Side-chain swaps in a nanobody against an epoxide hydrolase domain

The target is a bacterial limonene-1,2-epoxide hydrolase domain-containing protein.

Target sequence: MAEPVEDPETIIREFCASWPERSVDRFLDFFTEDAVYHNMPLEPVTGKNGIREVLNLFLPAQEIEAEVVHLAARGNLVFTERIDRFRFGDKRVALPCAGVFEIRDGKIAAWRDYFDLATWQRQTA

Starting nanobody, numbered sequentially like the target: QVQLVESGGGLVQAGGSLRLSCAASGSTFGAYAMGWYRQAPGKQRELVAAIIMQSLIKYADSVKGRFTLSRDNAKNTVYLQMNSLKPEDTAVYYCNVFLSRGYWGQGTQVTVSS

Backbone model:
Amino acid sequence: MAEPVEDPETIIREFCASWPERSVDRFLDFFTEDAVYHNMPLEPVTGKNGIREVLNLFLPAQEIEAEVVHLAARGNLVFTERIDRFRFGDKRVALPCAGVFEIRDGKIAAWRDYFDLATWQRQTA
Amino acid sequence: QVQLVESGGGLVQAGGSLRLSCAASGSTFGAYAMGWYRQAPGKQRELVAAIIMQSLIKYADSVKGRFTLSRDNAKNTVYLQMNSLKPEDTAVYYCNVFLSRGYWGQGTQVTVSS
């Protein structure tokens, strides 16, 4: 049975649910080749190679989880309110984050995350 | 464009100390990572120490407890204090800053004699 292209909400729920696998290749399969990933307090990165470099910074975390608190979709846009959780040894991070995803052809073409960098800094100091 | 200038390398006897500096031209605000890699002859470049998202410090297991990474934001400079040096620490040390892409210094040689 041929599956239709999944709707944007389902794509993003599956993406977030995949975080605990800690698989860079699995993460990258969700993106277009030219995707722009922008953690708003930091510089944007473009393309799967740049995104891979960002993801590799977080692979050392022993636990990675996206807790989706709320999600709303409108056309090809998906808005999430999340708590992104990481464990780096004895340090535990619970970072509130709002994210916007732009979906194109069943893939993430743009991902913007809005969060307080100072909160990250306090939890990882 | 960001240019990185490393300094502080040299020749030191085992058990000694060195302090590496990396000064960045231009802003490193918004960098995903800033720190040091090293490459010994015939080996692949490896992470030594990095500050991730301006606060999380990660060290390679082989240097933990001996090396200390620090940052002076006013001078846009990172330092690597290397204590209890061993001959296996001999390598070219490269400063790296990851903004939208990776920027690399030209490297500074560290040689630890037995």
């Amino acid at each position: 049975m041929a599956e239709p292209v999944e709707d944007p909400e389902t794509i993003i729920r599956e993406f977030c649910a995949s975080w605990p696998e800690r698989s860079v290749d699995r993460f990258l399969d969700f993106f277009t080749e030219d995707a722009v990933y922008h953690n708003m307090p930091l510089e944007p990165v473009t393309g799967k190679n740049g995104i891979r470099e960002v993801l590799n910074l977080f692979l050392p975390a022993q636990e990675i989880e996206a807790e989706v608190v709320h999600l709303a979709a409108r056309g090809n846009l998906v808005f999430t309110e999340r708590i992104d959780r990481f464990r780096f040894g004895d340090k535990r991070v619970a970072l509130p984050c709002a994210g916007v995803f732009e979906i194109r052809d069943g893939k993430i073409a743009a991902w913007r995350d809005y969060f307080d960098l100072a909160t990250w800094q306090r939890q990882t100091a | 464009q960001v240019q990185l200038v490393e300094s502080g390398g040299g020749l030191v006897q085992a058990g000694g100390s060195l302090r590496l500096s990396c000064a960045a031209s231009g802003s490193t605000f918004g960098a995903y990572a800033m720190g040091w890699y090293r490459q010994a002859p015939g080996k692949q470049r490896e992470l030594v120490a990095a500050i991730i998202m301006q606060s999380l410090i990660k060290y390679a297991d082989s240097v933990k407890g001996r090396f200390t990474l620090s940052r002076d934001n006013a001078k846009n400079t990172v330092y690597l204090q290397m204590n209890s040096l061993k001959p296996e620490d001999t390598a070219v040390y490269y400063c790296n800053v990851f903004l939208s892409r990776g920027y690399w210094g030209q490297g500074t040689q560290v040689t630890v004699s037995s």

All structures and binding outcomes here are predictions, with no experimental measurements behind them.

The first mutant is L56Q+F98S, and its predicted effect is strongly unfavorable for binding. In the starting design, the first template, binder Leu56 lies against the target's Phe88, Trp120 and Thr124; glutamine loses Trp120. Binder Phe98 covers the target's Glu53, Val54 and Leu57, whereas serine makes no lasting contact. Binder Met53 also loses its backbone hydrogen bond to target Trp120. Both swaps remove hydrophobic surface, so either could be responsible.

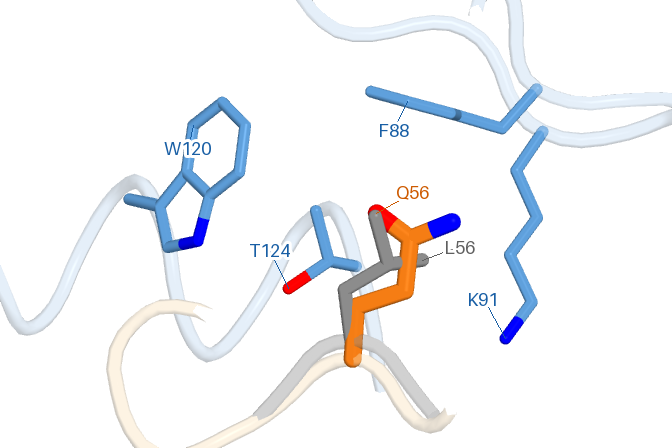
L56Q is shown near target Phe88, Trp120 and Thr124, with the old side chain gray, the new one orange and target residues blue. Only one of the repeated predictions is pictured each time, with dashes for its possible hydrogen bonds; some don't hold up in repeat predictions, and the text doesn't count them.

Where I52A is made, the binder's predicted affinity slips. This CDR2 position still touches target Leu57 as alanine, but binder Phe98 no longer does. The larger isoleucine probably helps hold a hydrophobic cluster together around that leucine.

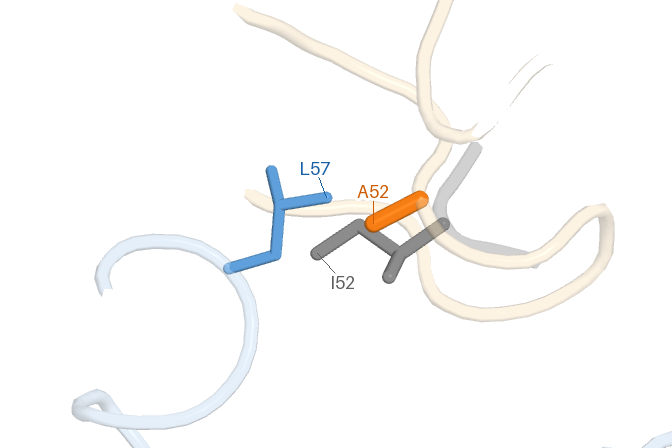
I52A is shown beside target Leu57.

With Q54G+G102S, the binder is predicted to bind more tightly. Glycine gives up binder Gln54's hydrogen bond to target Gln121, while Ser102 in CDR3 makes a new one to target Glu53. Binder Met53 gains contact with target Leu117, and its backbone hydrogen bond moves from Trp120 to Gln121. Binder Tyr32 loses its bond to the backbone of target Glu43. Glycine may let CDR2 settle more closely, but the two swaps cannot be credited separately. This mutant becomes the template.

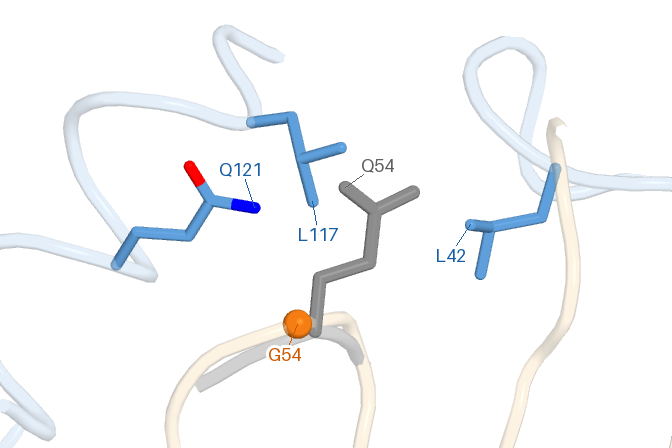
Q54G is shown near target Leu42, Leu117 and Gln121.

Introduced into this template, G54Y+F98Y compromises the computed affinity. Binder Tyr54 reaches the target's Leu42, Leu117 and Gln121, but neighboring Met53 loses Leu117 and its backbone bond returns to Trp120. Binder Tyr98 hydrogen-bonds to target Glu53, which Ser102 releases, and lacks phenylalanine's contacts with target Val45 and Leu57. The new contacts seem to displace existing ones, and the template stays.

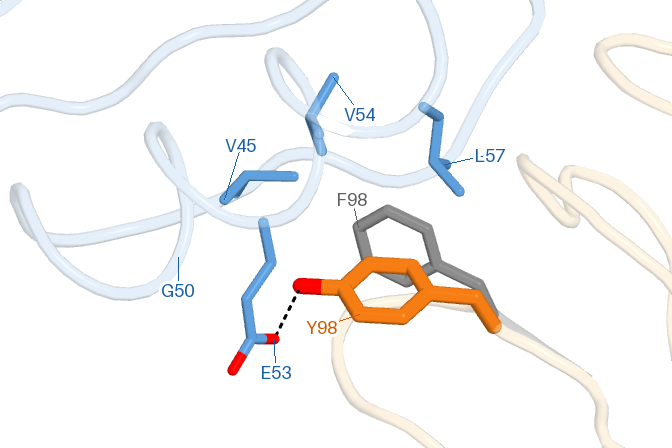
F98Y is shown with target Val45, Glu53, Val54 and Leu57.

For S102F, the predicted effect is neutral. The binder's serine hydrogen-bonds to target Glu53, and phenylalanine rests against that residue instead. That particular bond therefore appears replaceable. With no clear gain, Ser102 is retained.

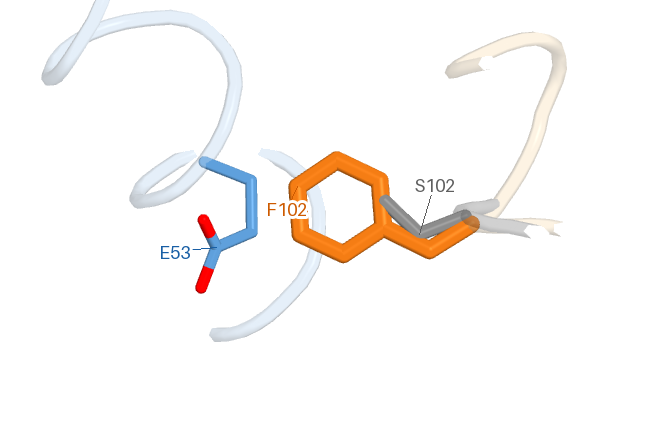
S102F is shown beside target Glu53.

Where Y32P is made, modelled affinity falls steeply. Binder Tyr32, in CDR1, hydrogen-bonds to target Asn39 and fits against Leu42, Val54 and Leu57; proline keeps only Leu42. Elsewhere, binder Met53 loses target Leu117 and binder Phe98 loses target Leu57. Proline probably leaves this hydrophobic patch underfilled, and its constrained backbone may also distort the loop.

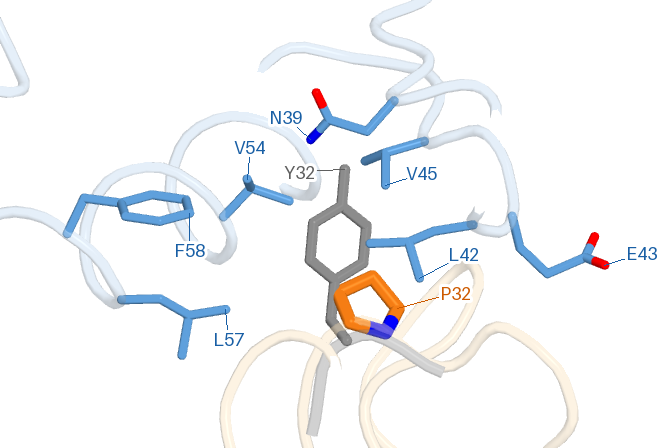
Y32P is shown among target Asn39, Leu42, Val54 and Leu57.

With F29T+A33S, the binder is expected to bind about as tightly as the template. Binder position 29 only grazes target Glu43, as either phenylalanine or threonine. At position 33, serine weakens alanine's contact with target Leu57. Both CDR1 positions seem to tolerate these small polar residues, but neither swap is kept.

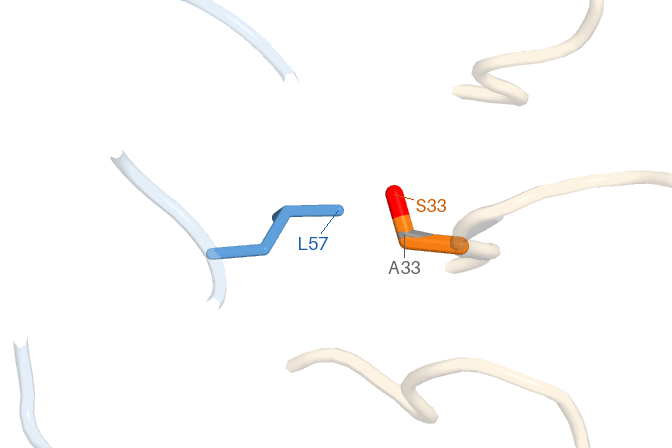
A33S is shown beside target Leu57.

Introduced together, Y32F+F98R leave the predicted affinity conserved. Binder Phe32 lacks the hydroxyl that bonded to target Asn39, but keeps Leu42, Val54 and Leu57 and adds Phe58. Binder Arg98 trades phenylalanine's hydrophobic contacts for a salt bridge with target Glu53, which Ser102 releases. Binder Lys58 gains hydrogen bonds to the target backbone at Asn56 and Leu57, and binder Ser100 gains a backbone bond with target Glu43. These polar gains may offset the losses, and the template is unchanged.

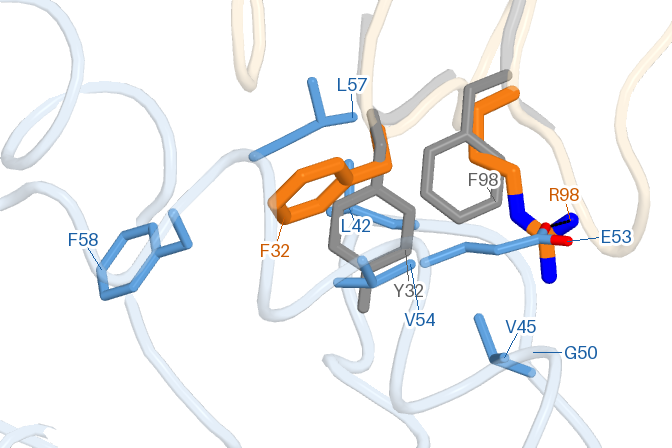
Y32F and F98R are shown with target Leu42, Glu53, Val54, Leu57 and Phe58.

The mutant M53Y+S100F has a strongly unfavorable predicted effect. Binder Met53 nestles among the target's Leu42, Phe58, Phe115, Leu117 and Trp120. Tyrosine keeps most of these and hydrogen-bonds to Asn39, but loses Phe115. Binder position 100 only skims target Glu43, Pro44 and Val45 before and after. A rigid, polar-tipped ring may suit the pocket less well than flexible methionine, although the modest contact changes explain little and Phe100 could share the cost.

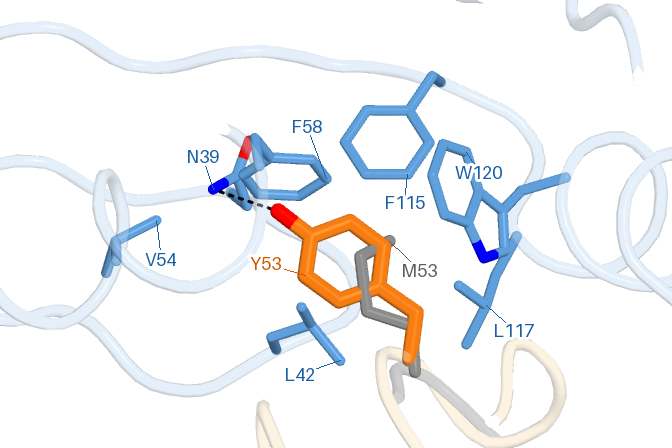
M53Y is shown with target Asn39, Leu42, Phe58, Phe115, Leu117 and Trp120.

Where S100L is made alone, computed affinity declines. Leucine presses against target Glu43 and Pro44, which the binder's serine merely brushes. Extra contact evidently need not help. A bulky hydrophobe may hinder solvation of the glutamate, which would also fit the preceding mutant's Phe100.

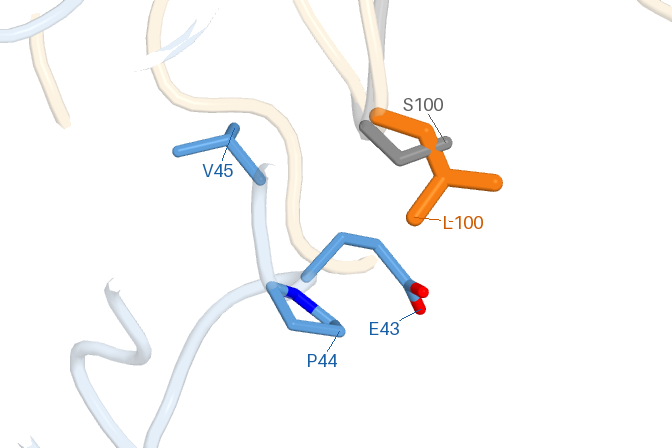
S100L is shown beside target Glu43, Pro44 and Val45.

With K58L, the binder is predicted to grip the target more tightly. Binder Lys58, in CDR2, lies against target Pro60. Leucine keeps that contact and adds target Phe88, which binder Leu56 also touches. Replacing a charged side chain with a compact hydrophobic one plausibly completes this nonpolar patch. Here a single swap accounts for the gain, and the mutant becomes the template.

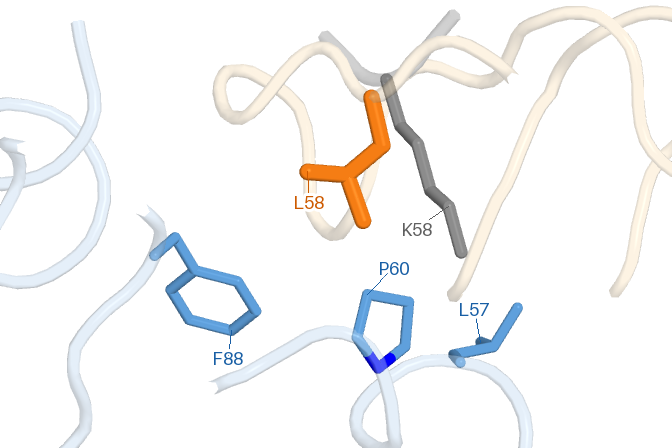
K58L is shown with target Leu57, Pro60 and Phe88.

Introduced into the new template, L99Y gives a lower predicted affinity. Both leucine and tyrosine at this CDR3 position contact target Glu43, so the contacts do not explain the decline. Leu99 stays.

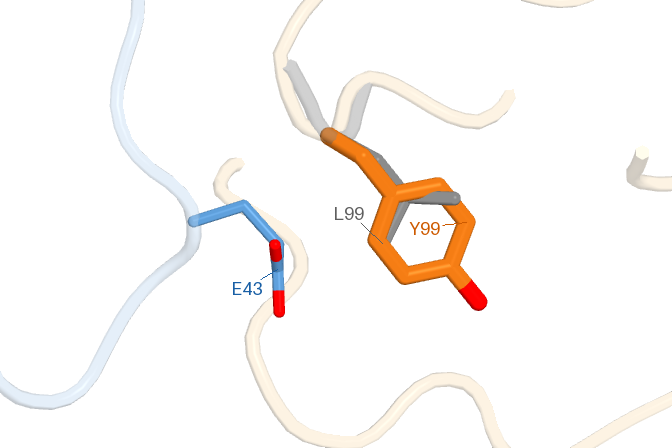
L99Y is shown beside target Glu43.

For F98W+L99F, the modelled effect is highly unfavorable. Binder Trp98 keeps the target's Val45, Glu53 and Val54 and hydrogen-bonds to Glu53, but loses Leu57. Binder Phe99 touches target Glu43 as leucine did. Binder Ser102 loses its bond to target Glu53, and binder Tyr32 sits less snugly against target Asn39. The enlarged side chains may crowd CDR3, though their separate contributions are unknown.

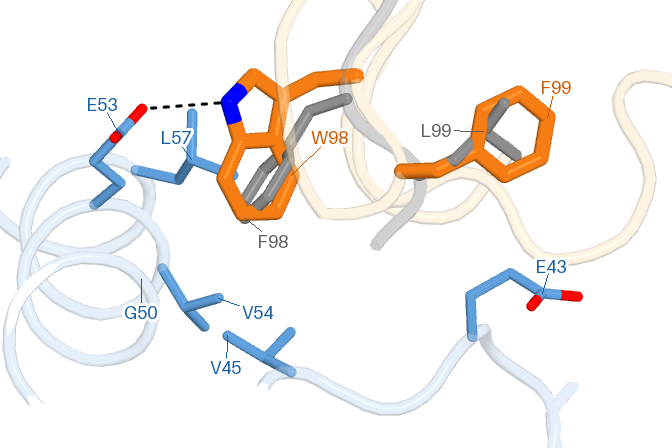
F98W and L99F are shown with target Glu43, Val45, Glu53, Val54 and Leu57.

Where F29Y+F98M is made, predicted affinity is preserved. Binder position 29 remains at the fringe of target Glu43. Binder Met98 keeps Glu53 but gives up the target's Val45, Val54 and Leu57, a surprisingly cheap loss that the contacts leave unexplained. As with arginine earlier, a long, flexible side chain seems able to stand in for the ring. Neither swap is adopted.

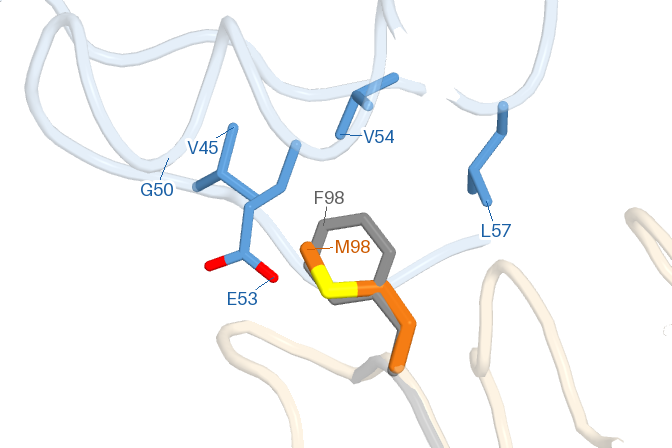
F98M is shown with target Val45, Glu53, Val54 and Leu57.

With I52T+L56I, the binder is expected to bind less tightly. Binder Thr52 scarcely reaches target Leu57 and lacks the backbone hydrogen bond to target Trp120 that Ile52 makes in this template. Binder Ile56 keeps target Phe88 and Thr124 but loses Trp120, as glutamine did. The result agrees with the cost of shrinking position 52 to alanine, and leucine's shape may matter at 56, although no mutant tests that alone.

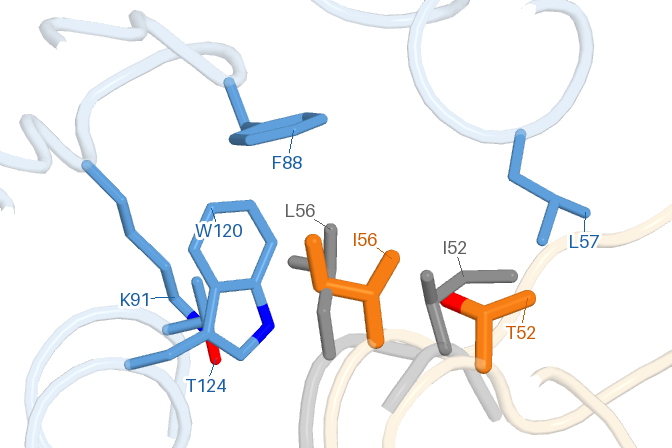
I52T and L56I are shown with target Leu57, Phe88, Trp120 and Thr124.

Introduced alone, F98G severely compromises the computed affinity. Glycine abandons all of the binder phenylalanine's contacts with target Val45, Glu53, Val54 and Leu57. Hydrogen bonds from binder Ser55 to target Trp120 and from binder Ser102 to target Glu53 also disappear, while binder Ser100 gains one to target Glu43. Position 98 apparently needs a substantial side chain, which suggests that F98S contributed to the first mutant's decline.

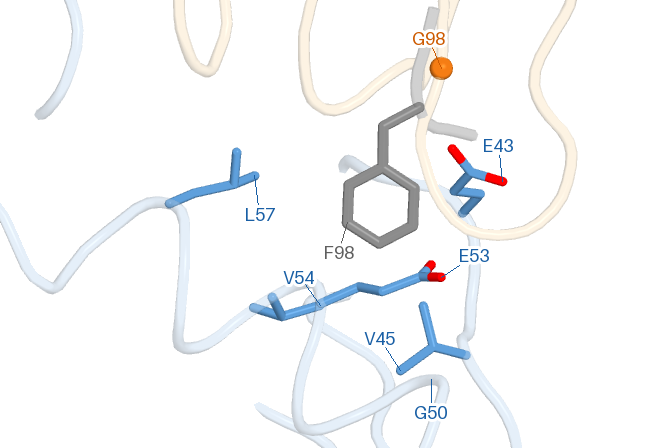
F98G is shown with target Val45, Glu53, Val54 and Leu57.

The predicted effect of G30T+Y32L is neutral. Binder Thr30 retains glycine's backbone-to-backbone hydrogen bond with target Glu43, adds another bond to that residue and touches Leu42. Binder Leu32 loses target Asn39 but keeps Leu42, Val54 and Leu57 and gains Phe58, while binder Phe98 loses target Leu57. As with Phe32, hydrophobic filling may matter more than the hydroxyl, though both mutants carry a second swap that could compensate. The template stays.

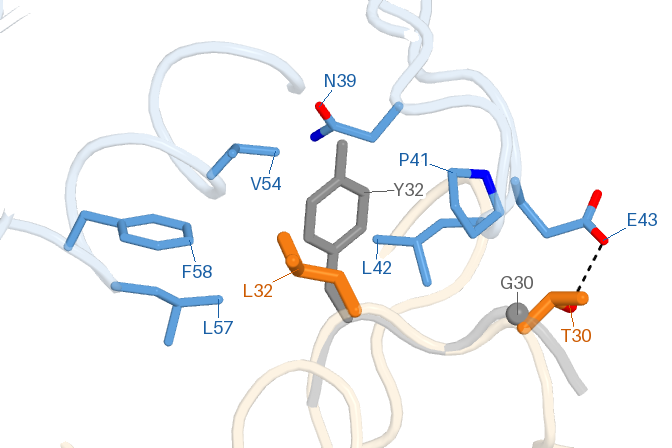
G30T and Y32L are shown with target Asn39, Leu42, Glu43, Val54, Leu57 and Phe58.

Where G30A+S102Q is made, modelled affinity holds steady. Binder Ala30 preserves the backbone bond with target Glu43 and adds contact with Leu42. Binder Gln102 only grazes target Glu53, giving up serine's hydrogen bond, and binder Ser55 loses its bond to target Trp120. Position 102 again looks permissive, and neither swap is carried forward.

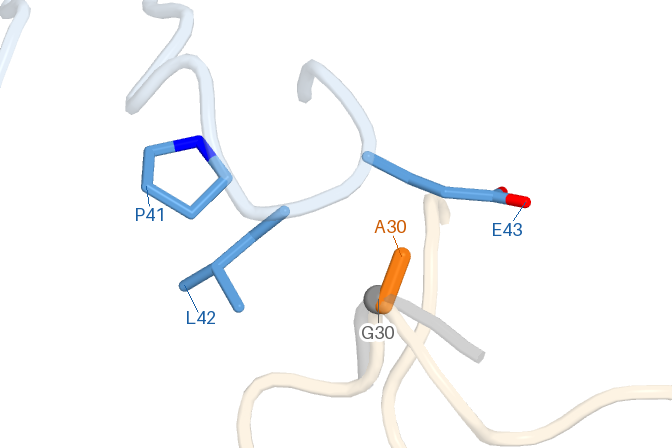
G30A is shown with target Pro41, Leu42 and Glu43.

The best design overall carries Q54G+K58L+G102S. It is predicted to bind far better than the starting nanobody, with a confidently modelled interface.

Final sequence: QVQLVESGGGLVQAGGSLRLSCAASGSTFGAYAMGWYRQAPGKQRELVAAIIMGSLILYADSVKGRFTLSRDNAKNTVYLQMNSLKPEDTAVYYCNVFLSRSYWGQGTQVTVSS

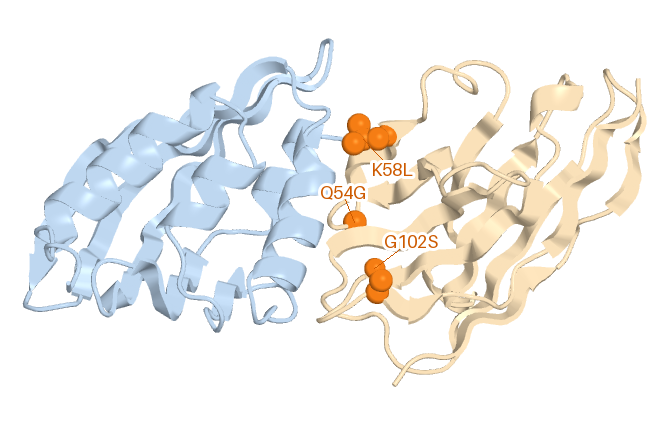
The final complex is shown with the target pale blue, the binder pale orange and the side chains that differ from the start as orange spheres.

Against this target, the predictions favor well-fitted hydrophobic side chains at the center of the interface. Binder position 32 suits tyrosine against target Leu42, Val54 and Leu57, with phenylalanine and leucine tolerated in the pairs tested. Position 98 suits phenylalanine beside target Val45, Glu53, Val54 and Leu57, with methionine or arginine as possible substitutes. In CDR2, the favored set is Ile52 against target Leu57, Met53 in the pocket lined by target Phe58, Phe115 and Trp120, and Leu56 and Leu58 over target Phe88.

Around this core, the favored design keeps the backbone bond between binder position 30 and target Glu43, and the bonds from binder Ser55 to target Trp120 and Thr124. Gly54 and Ser102 are favored as a pair, although position 102 accepts other residues, as do 29, 30 and 33. The predictions argue against proline at 32, small residues at 52 or 98, aromatic rings at 99 and bulky hydrophobes at 100. Tyrosine at 53 or 54, glutamine or isoleucine at 56, and tyrosine or tryptophan at 98 also warrant caution, though each is tested only alongside another swap.